The target is an ASCH domain-containing protein from a marine sediment metagenome.

Target sequence (possibly a single domain): MALENWVKLPVGKVVCMRFKEYRVTPREITDPFWKTPRTVESLLFLVSHVDGKPVDKTFSVVSEKLALEFKPYLEDGSYRGYEWCLVKDAPGFVAPRIAKRTRI

Starting nanobody binder, numbered sequentially along the chain: EVQLVESGGGVVQPGGSLRLSCAASGSSISDNDMAWYRQAPGKQRELVALIDEDLVIVSADSVKGRFTISRVNAKDTVYLQMNSLRPEDTALYYCYMAEENPFSLRIYWGQGTLVTVSS

This is the structural model for those sequences.
């Protein structure tokens, strides 16, 4: 279910999420122009709410810079105490940014 | 097997127009980012224009107002309308598709179609 039911951020819209779990998982990037597949680490969150509504979806953070913004909140579980509002500013492989972090 | 096949390249005078087409097979383009990149001799491959599944477009500053990307999902085809062509637009033009799921990102490239803008 998680593979079909993941949060995609529309360009220009702020999407607010709450997370219940995370894991660091490998993600494979294949570009045959360079002929060398790459594996990067990603944060995969289980999403409990989108814009205040309960859901059962996943959200993937591939950008290392964005992942570092979550990192201080991960090991102690404090990320669960916030609503995380993200926005994608352009189409393509542009990392979203955290627009707002609000204590629940 | 996923394949992207470009067509429509050729030789054109400055100020002229060309329309490039990219036909995809082996996968639907409907859920995927589609783009045109170009590479001039001795230069790095650069993004020309990208269109996502919601029809949101980004274009290189050097082609804004002159080039228009579009897609027809029912035909699995992406187009690049190139107007007001300049000699610096001379390049090999590549179709690009990005196929993504939570576990992988696969990028597909066409073989390229040559555009030459010469006086």
């Amino acid at each position: 279910m998680a593979l079909e039911n993941w949060v995609k951020l529309p360009v220009g819209k702020v999407v607010c999420m709450r997370f219940k779990e995370y894991r660091v998982t490998p993600r494979e990037i294949t570009d045959p122009f360079w002929k060398t597949p790459r594996t990067v680490e990603s944060l995969l969150f289980l999403v409990s709410h989108v814009d205040g509504k309960p859901v059962d979806k996943t959200f993937s953070v591939v950008s290392e810079k964005l992942a570092l913004e979550f990192k201080p909140y991960l090991e102690d579980g404090s990320y669960r105490g916030y609503e995380w509002c993200l926005v994608k500013d352009a189409p393509g492989f542009v990392a979203p940014r955290i627009a707002k972090r609000t204590r629940i | 097997e996923v394949q992207l096949v470009e067509s429509g390249g050729g030789v054109v005078q400055p100020g002229g127009s060309l329309r490039l087409s990219c036909a995809a097979s082996g996968s639907s383009i409907s859920d995927n980012d589609m783009a045109w990149y170009r590479q001039a001799p001795g230069k790095q491959r650069e993004l020309v224009a990208l269109i996502d599944e919601d029809l949101v477009i980004v274009s290189a500053d050097s082609v804004k107002g002159r080039f228009t990307i579009s897609r027809v999902n029912a035909k699995d085809t992406v187009y690049l309308q190139m107007n007001s062509l300049r000699p610096e637009d001379t390049a090999l033009y590549y179709c690009y598709m990005a196929e993504e799921n939570p576990f992988s990102l696969r990028i597909y490239w066409g073989q390229g179609t040559l555009v030459t803008v010469s006086s």

All structures and binding effects described here come from computation rather than measurement.

Q: Taking the starting binder as the template, does threonine in place of Asn101, together with proline in place of Ile107, affect binding?

A: It seems to: predicted binding weakens. These CDR3 residues originally hydrogen-bond to target Arg27 and Thr30, respectively, but the variant cannot be placed reliably. Proline lacks a backbone NH and could disrupt the Thr30 pairing, though either mutation may be responsible.

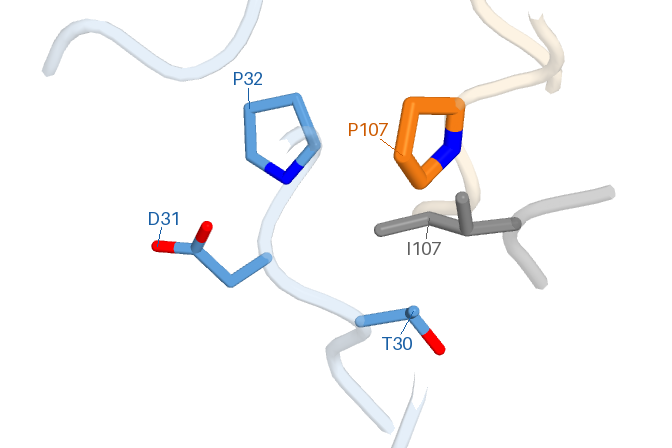
Proline (orange) in place of binder Ile107 (gray), with target Thr30, Asp31 and Pro32 (blue). Dashes in these pictures mark polar contacts in a single prediction; the description keeps to bonds found in a majority of the models.

Q: Does binding get worse or better with phenylalanine in place of Asp54?

A: Better, the prediction says. This CDR2 aspartate makes no lasting contact, whereas the ring rests against target Lys8 and Pro10, probably covering their nonpolar carbons. Neighboring binder Glu53 also settles against Lys8, while some CDR3 contacts shift. This variant becomes the template.

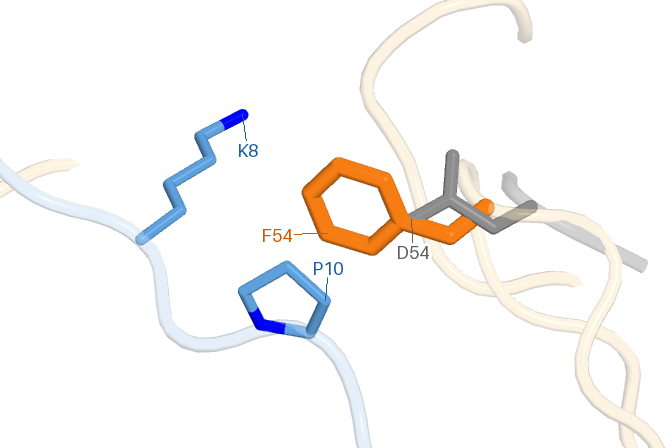
Phenylalanine in place of binder Asp54, with target Lys8 and Pro10.

Q: Is binding better with phenylalanine in place of Ile107?

A: No, it is predicted to be far worse. Isoleucine pairs its backbone with target Thr30 and lies against target Asp31 and Phe93. With phenylalanine, no dependable binding arrangement emerges, suggesting that greasiness alone is insufficient and shape matters. Ile107 stays.

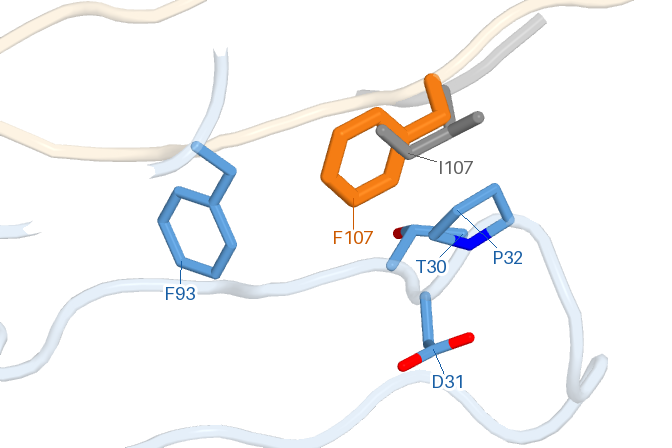
Phenylalanine in place of binder Ile107, with target Thr30, Asp31, Pro32 and Phe93.

Q: With histidine in place of Arg106, would the binder hold on more firmly?

A: No, about as firmly as before, by prediction. The CDR3 arginine only grazes target Thr30. Histidine makes fuller contact, and the binder's framework Trp109 meets target Pro32, without evident benefit. The template is unchanged.

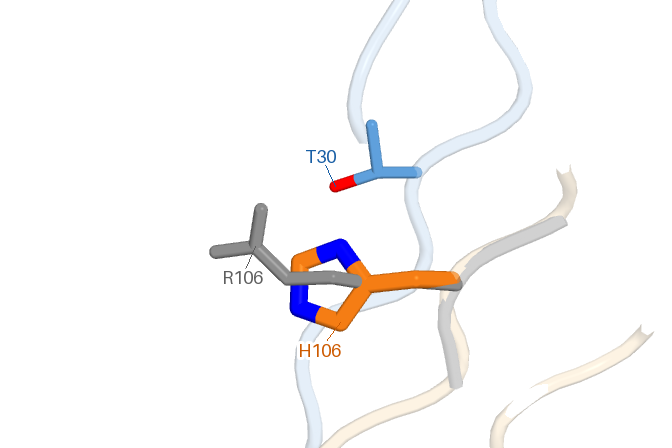
Histidine in place of binder Arg106, with target Thr30.

Q: Tell me whether tyrosine in place of Leu105 affects binding.

A: It seems to: modelled binding weakens. Tyrosine preserves this CDR3 residue's backbone bonds to target Glu28 and Thr30 and its contact with target Ile29 and Phe93. Despite gains elsewhere, binder Ala98 and Ile107 lose Phe93, and Asn101 loses target Trp6. The larger ring may displace its neighbors, so leucine stays.

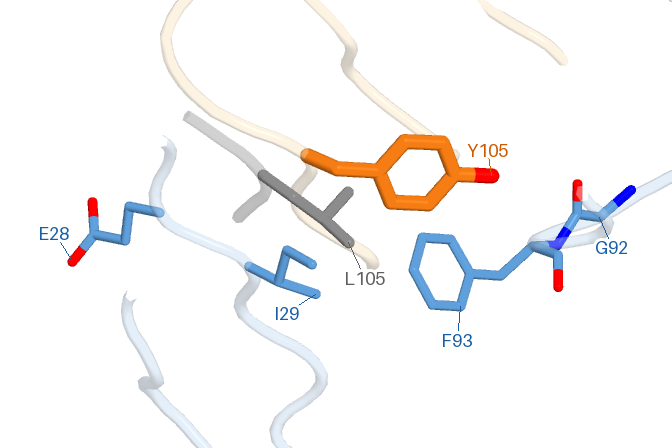
Tyrosine in place of binder Leu105, with target Glu28, Ile29, Gly92 and Phe93.

Q: Does binding get worse or better with tryptophan in place of Phe54 and glutamine in place of Ile107?

A: Much worse, as computed. The template's contacts, from Phe54 to target Lys8 and Pro10 and from Ile107 around target Thr30, give way to an uncertain complex. Position 107 has already proved sensitive, so tryptophan cannot be judged separately. Neither mutation is kept.

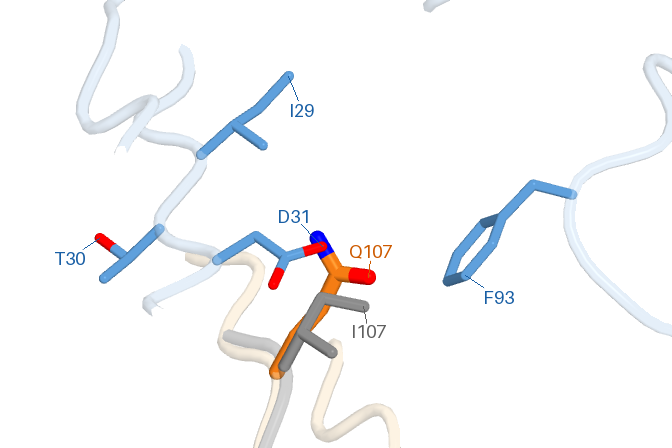
Glutamine in place of binder Ile107, overlaid on the template's pose, with target Ile29, Thr30, Asp31 and Phe93.

Q: Is binding better with leucine in place of Val58 and tyrosine in place of Ser104?

A: Better, yes, in the prediction. In CDR2, leucine keeps valine's contact with target Pro91. In CDR3, serine merely brushes target Arg27 and Glu28, whereas tyrosine lies against Glu28. Binder Ile107 loses target Phe93. The credit cannot be divided, and both mutations enter the template.

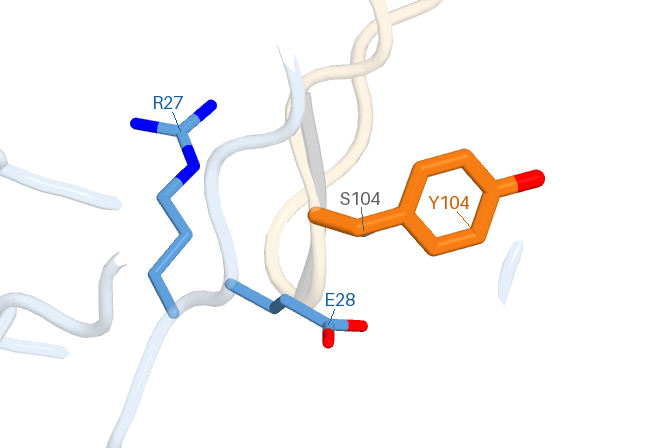
Tyrosine in place of binder Ser104, with target Arg27 and Glu28.

Q: With alanine in place of Leu50, would the binder hold on more firmly?

A: No, far less firmly, according to the model. This CDR2 leucine covers target Pro91 and Gly92, and the variant finds no convincing position on the target. A methyl group is probably too short to fill that space. Leu50 remains.

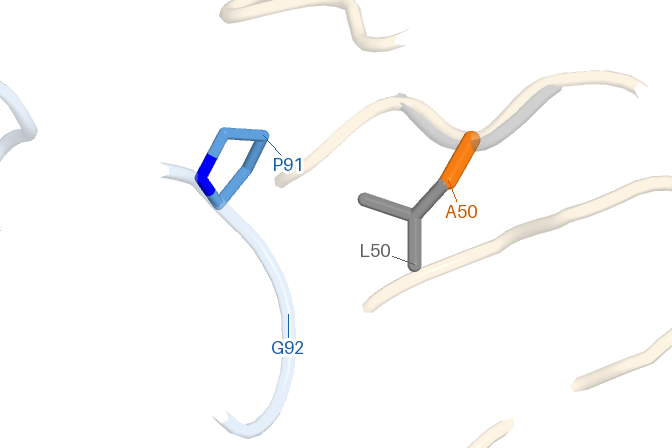
Alanine in place of binder Leu50, overlaid on the template's pose, with target Pro91 and Gly92.

Q: Tell me whether lysine in place of Tyr104 affects binding.

A: It seems to: predicted binding drops. Tyrosine's contact with target Glu28 shrinks to a glancing touch on Arg27 and Glu28, and no salt bridge appears. A broad ring seems more useful here than an opposite charge, and the template keeps it.

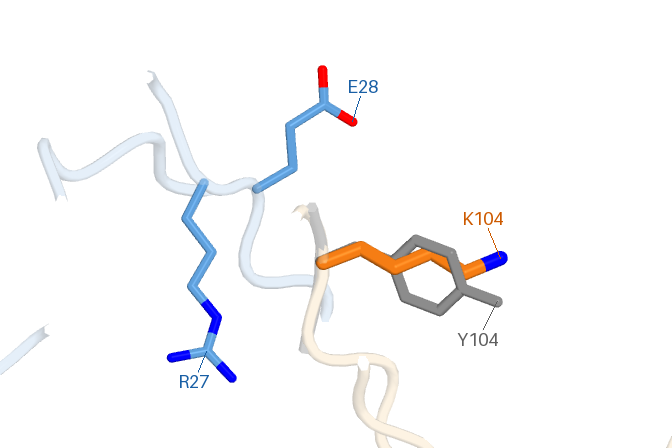
Lysine in place of binder Tyr104, with target Arg27 and Glu28.

Q: Does binding get worse or better with leucine in place of Asp52?

A: Far worse, the prediction indicates. The CDR2 aspartate sits against target Pro91, which might seem to invite a nonpolar partner, yet the variant's placement becomes unreliable. The contacts do not explain why; aspartate may help shape its own loop. It stays.

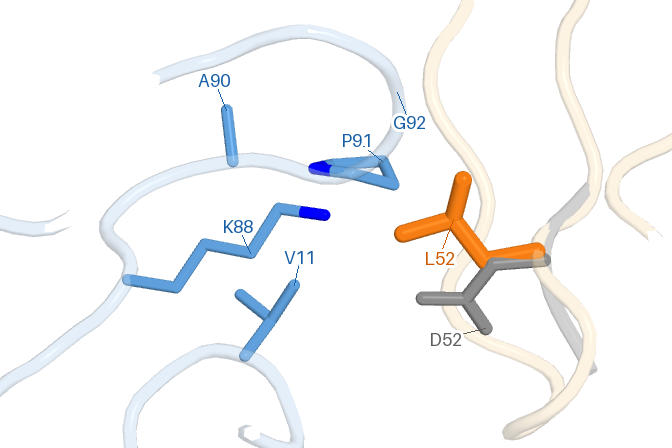
Leucine in place of binder Asp52, overlaid on the template's pose, with target Val11, Lys88, Ala90, Pro91 and Gly92.

Q: Is binding better with aspartate in place of Phe54?

A: No, it is computed to be worse. Restoring the original residue removes the contact with target Lys8 and Pro10, and the carboxylate finds no steady partner, even with lysine nearby. This again points to the ring's value, and Phe54 is retained.

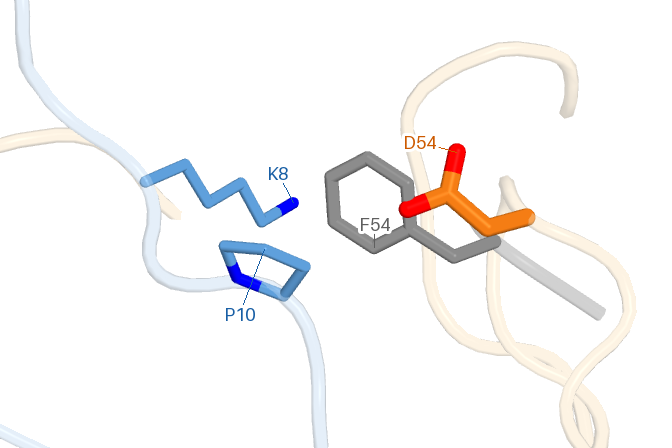
Aspartate in place of binder Phe54, with target Lys8 and Pro10.

Q: With tryptophan in place of Leu50 and tyrosine in place of Ile107, would the binder hold on more firmly?

A: No, much less firmly, by prediction. Leu50 normally meets target Pro91 and Gly92, and Ile107 meets target Thr30 and Asp31. With both enlarged, the model cannot settle on a complex. Crowding at either site is plausible, and the template stands.

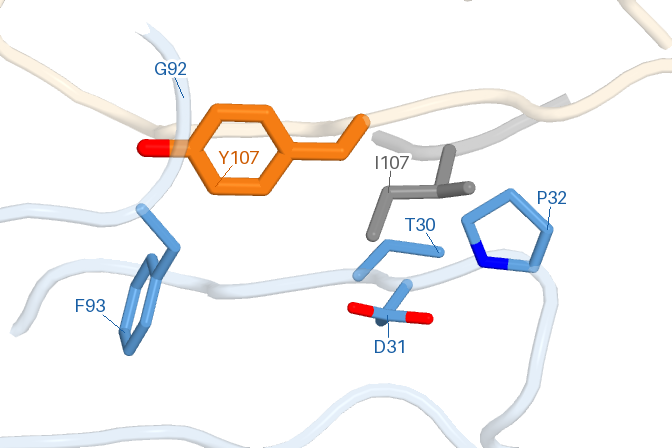
Tyrosine in place of binder Ile107, with target Thr30, Asp31, Pro32, Gly92 and Phe93.

Q: Tell me whether aspartate in place of Asn101 affects binding.

A: It seems to: modelled binding weakens. Both residues touch target Trp6 and hydrogen-bond to the backbone of target Arg27, and binder Phe103 even gains target Leu44. The contacts leave the loss unexplained, though partly burying a charge could be costly. Asn101 stays.

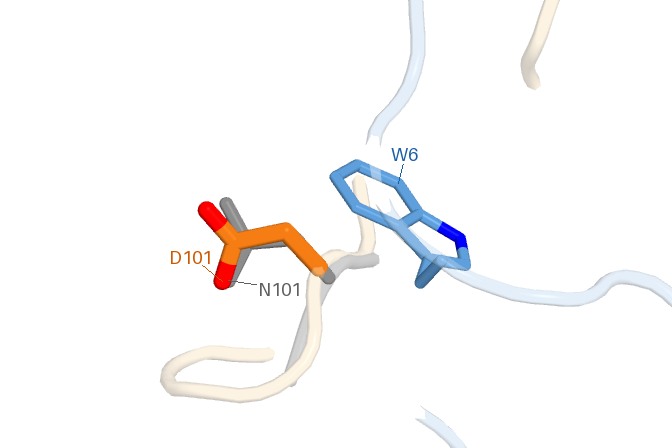
Aspartate in place of binder Asn101, with target Trp6.

Q: Does binding get worse or better with arginine in place of Val56 and glutamine in place of Tyr104?

A: Much worse, as predicted by the model. Val56 in CDR2 rests against target Val11 and Pro91, and Tyr104 against target Glu28, but the variant has no trustworthy pose. A long, charged arginine may suit that nonpolar patch poorly, although losing tyrosine could also matter. Both mutations are dropped.

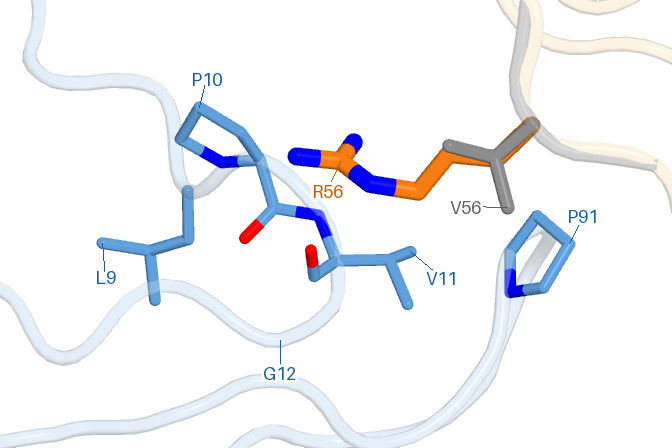
Arginine in place of binder Val56, overlaid on the template's pose, with target Leu9, Pro10, Val11, Gly12 and Pro91.

Q: Is binding better with alanine in place of Val56?

A: Better, yes, as computed. Alanine still reaches target Val11 and Pro91, so no new contact explains the gain. Perhaps the smaller side chain fits a tight space more comfortably. The template now carries Ala56.

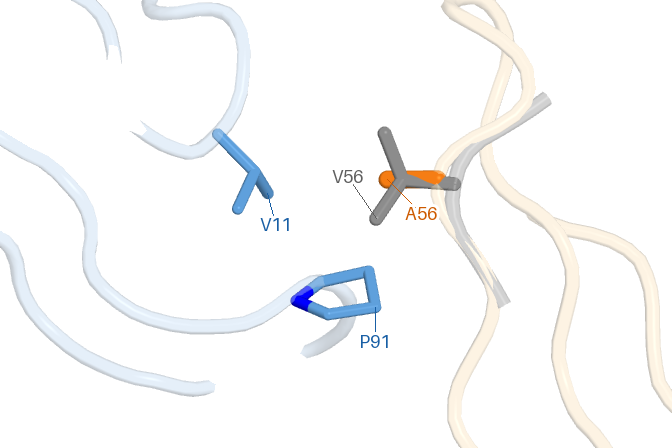
Alanine in place of binder Val56, with target Val11 and Pro91.

Q: With histidine in place of Arg106 in this template, would the binder hold on more firmly?

A: No, predicted binding is about the same. This time both residues only skim target Thr30, suggesting that this side chain contributes little. Arginine remains.

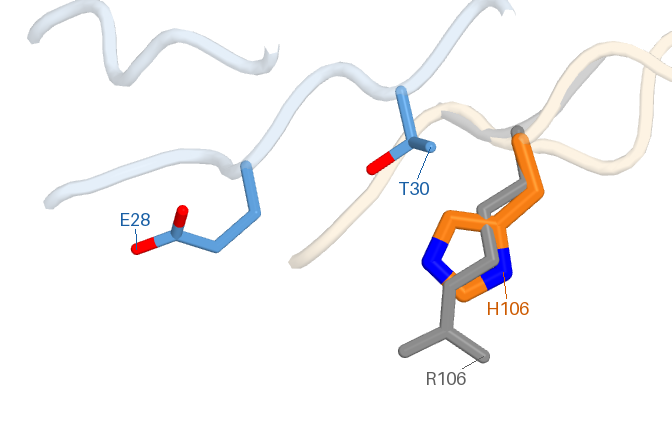
Histidine in place of binder Arg106, with target Glu28 and Thr30.

Q: Tell me whether asparagine in place of Ile57, together with aspartate in place of Pro102, affects binding.

A: It doesn't appear to in the model. Position 57 in CDR2 hardly reaches target Pro91 either way. In CDR3, proline contacts target Trp6, Leu44 and Ser60; aspartate keeps Leu44, loses Trp6 and hydrogen-bonds to target Thr58 and Ser60. Polar gains may offset lost packing. Neither mutation is adopted.

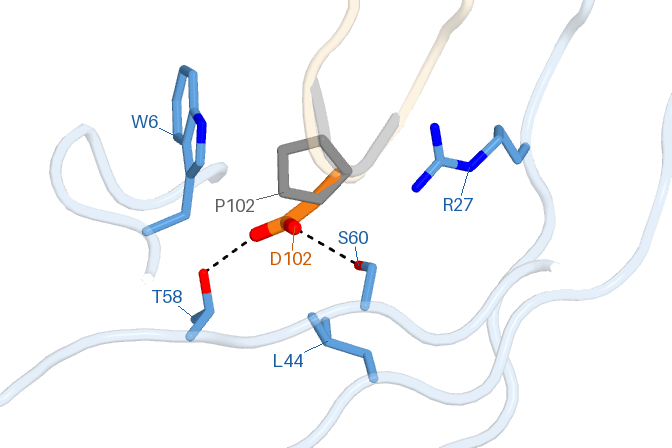
Aspartate in place of binder Pro102, with target Trp6, Arg27, Leu44, Thr58 and Ser60.

Q: Does binding get worse or better with glycine in place of Phe103?

A: Most likely neither, by prediction. The ring's contact with target Leu3 disappears, but the backbone bond to target Glu28 survives. This CDR3 position apparently works mainly through its backbone. The template keeps phenylalanine.

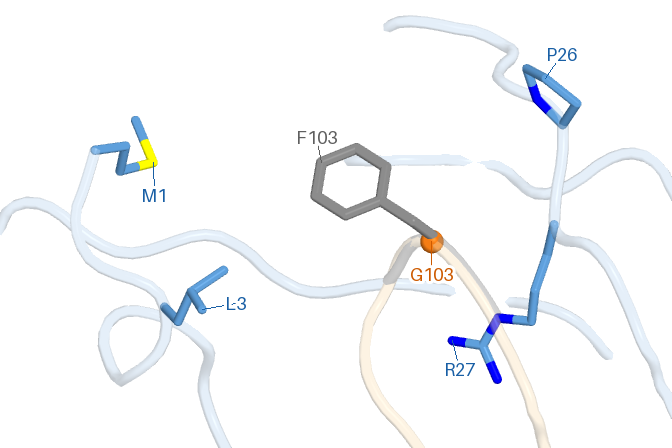
Glycine in place of binder Phe103, with target Met1, Leu3, Pro26 and Arg27.

The best design carries Phe54, Ala56, Leu58 and Tyr104, and is predicted to bind far better than the starting binder, with a confidently modelled interface.

Final sequence: EVQLVESGGGVVQPGGSLRLSCAASGSSISDNDMAWYRQAPGKQRELVALIDEFLAILSADSVKGRFTISRVNAKDTVYLQMNSLRPEDTALYYCYMAEENPFYLRIYWGQGTLVTVSS

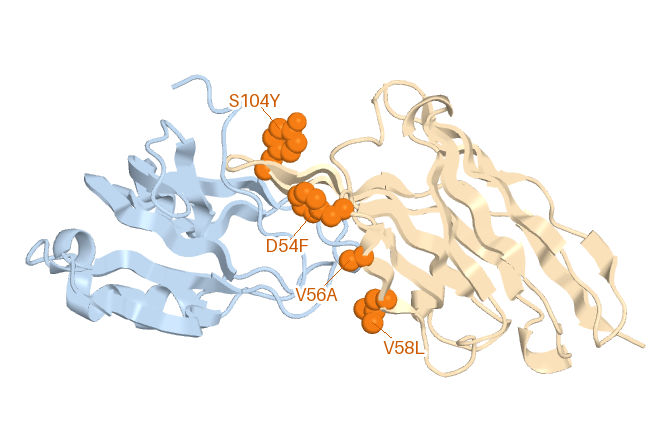
The final complex, with the target pale blue, the binder pale orange and the changed side chains as orange spheres.

The predictions favor a binder whose CDR3 pairs with the target's Glu28 to Thr30 strand edge through the backbones of positions 103 and 105. They favor leucine at 105 against target Ile29 and Phe93, tyrosine at 104 against target Glu28, and neutral asparagine at 101 beside target Trp6. In CDR2, they favor Leu50, Asp52, a small Ala56 and possibly Leu58 around target Pro91, with phenylalanine at 54 over target Lys8 and Pro10. Binder Asp31 and Glu53 form salt bridges with target Lys8, and Glu100 with target Arg27, though these were never varied.

Positions 103 and 106 look tolerant, as perhaps do 57 and 102. The predictions argue against shrinking Leu50, making Asp52 nonpolar, enlarging Leu105, or introducing aspartate at 54 or 101 or lysine at 104. They also favor leaving Ile107 alone: although it is not among the final model's steady contacts, every variant that replaced it fared worse.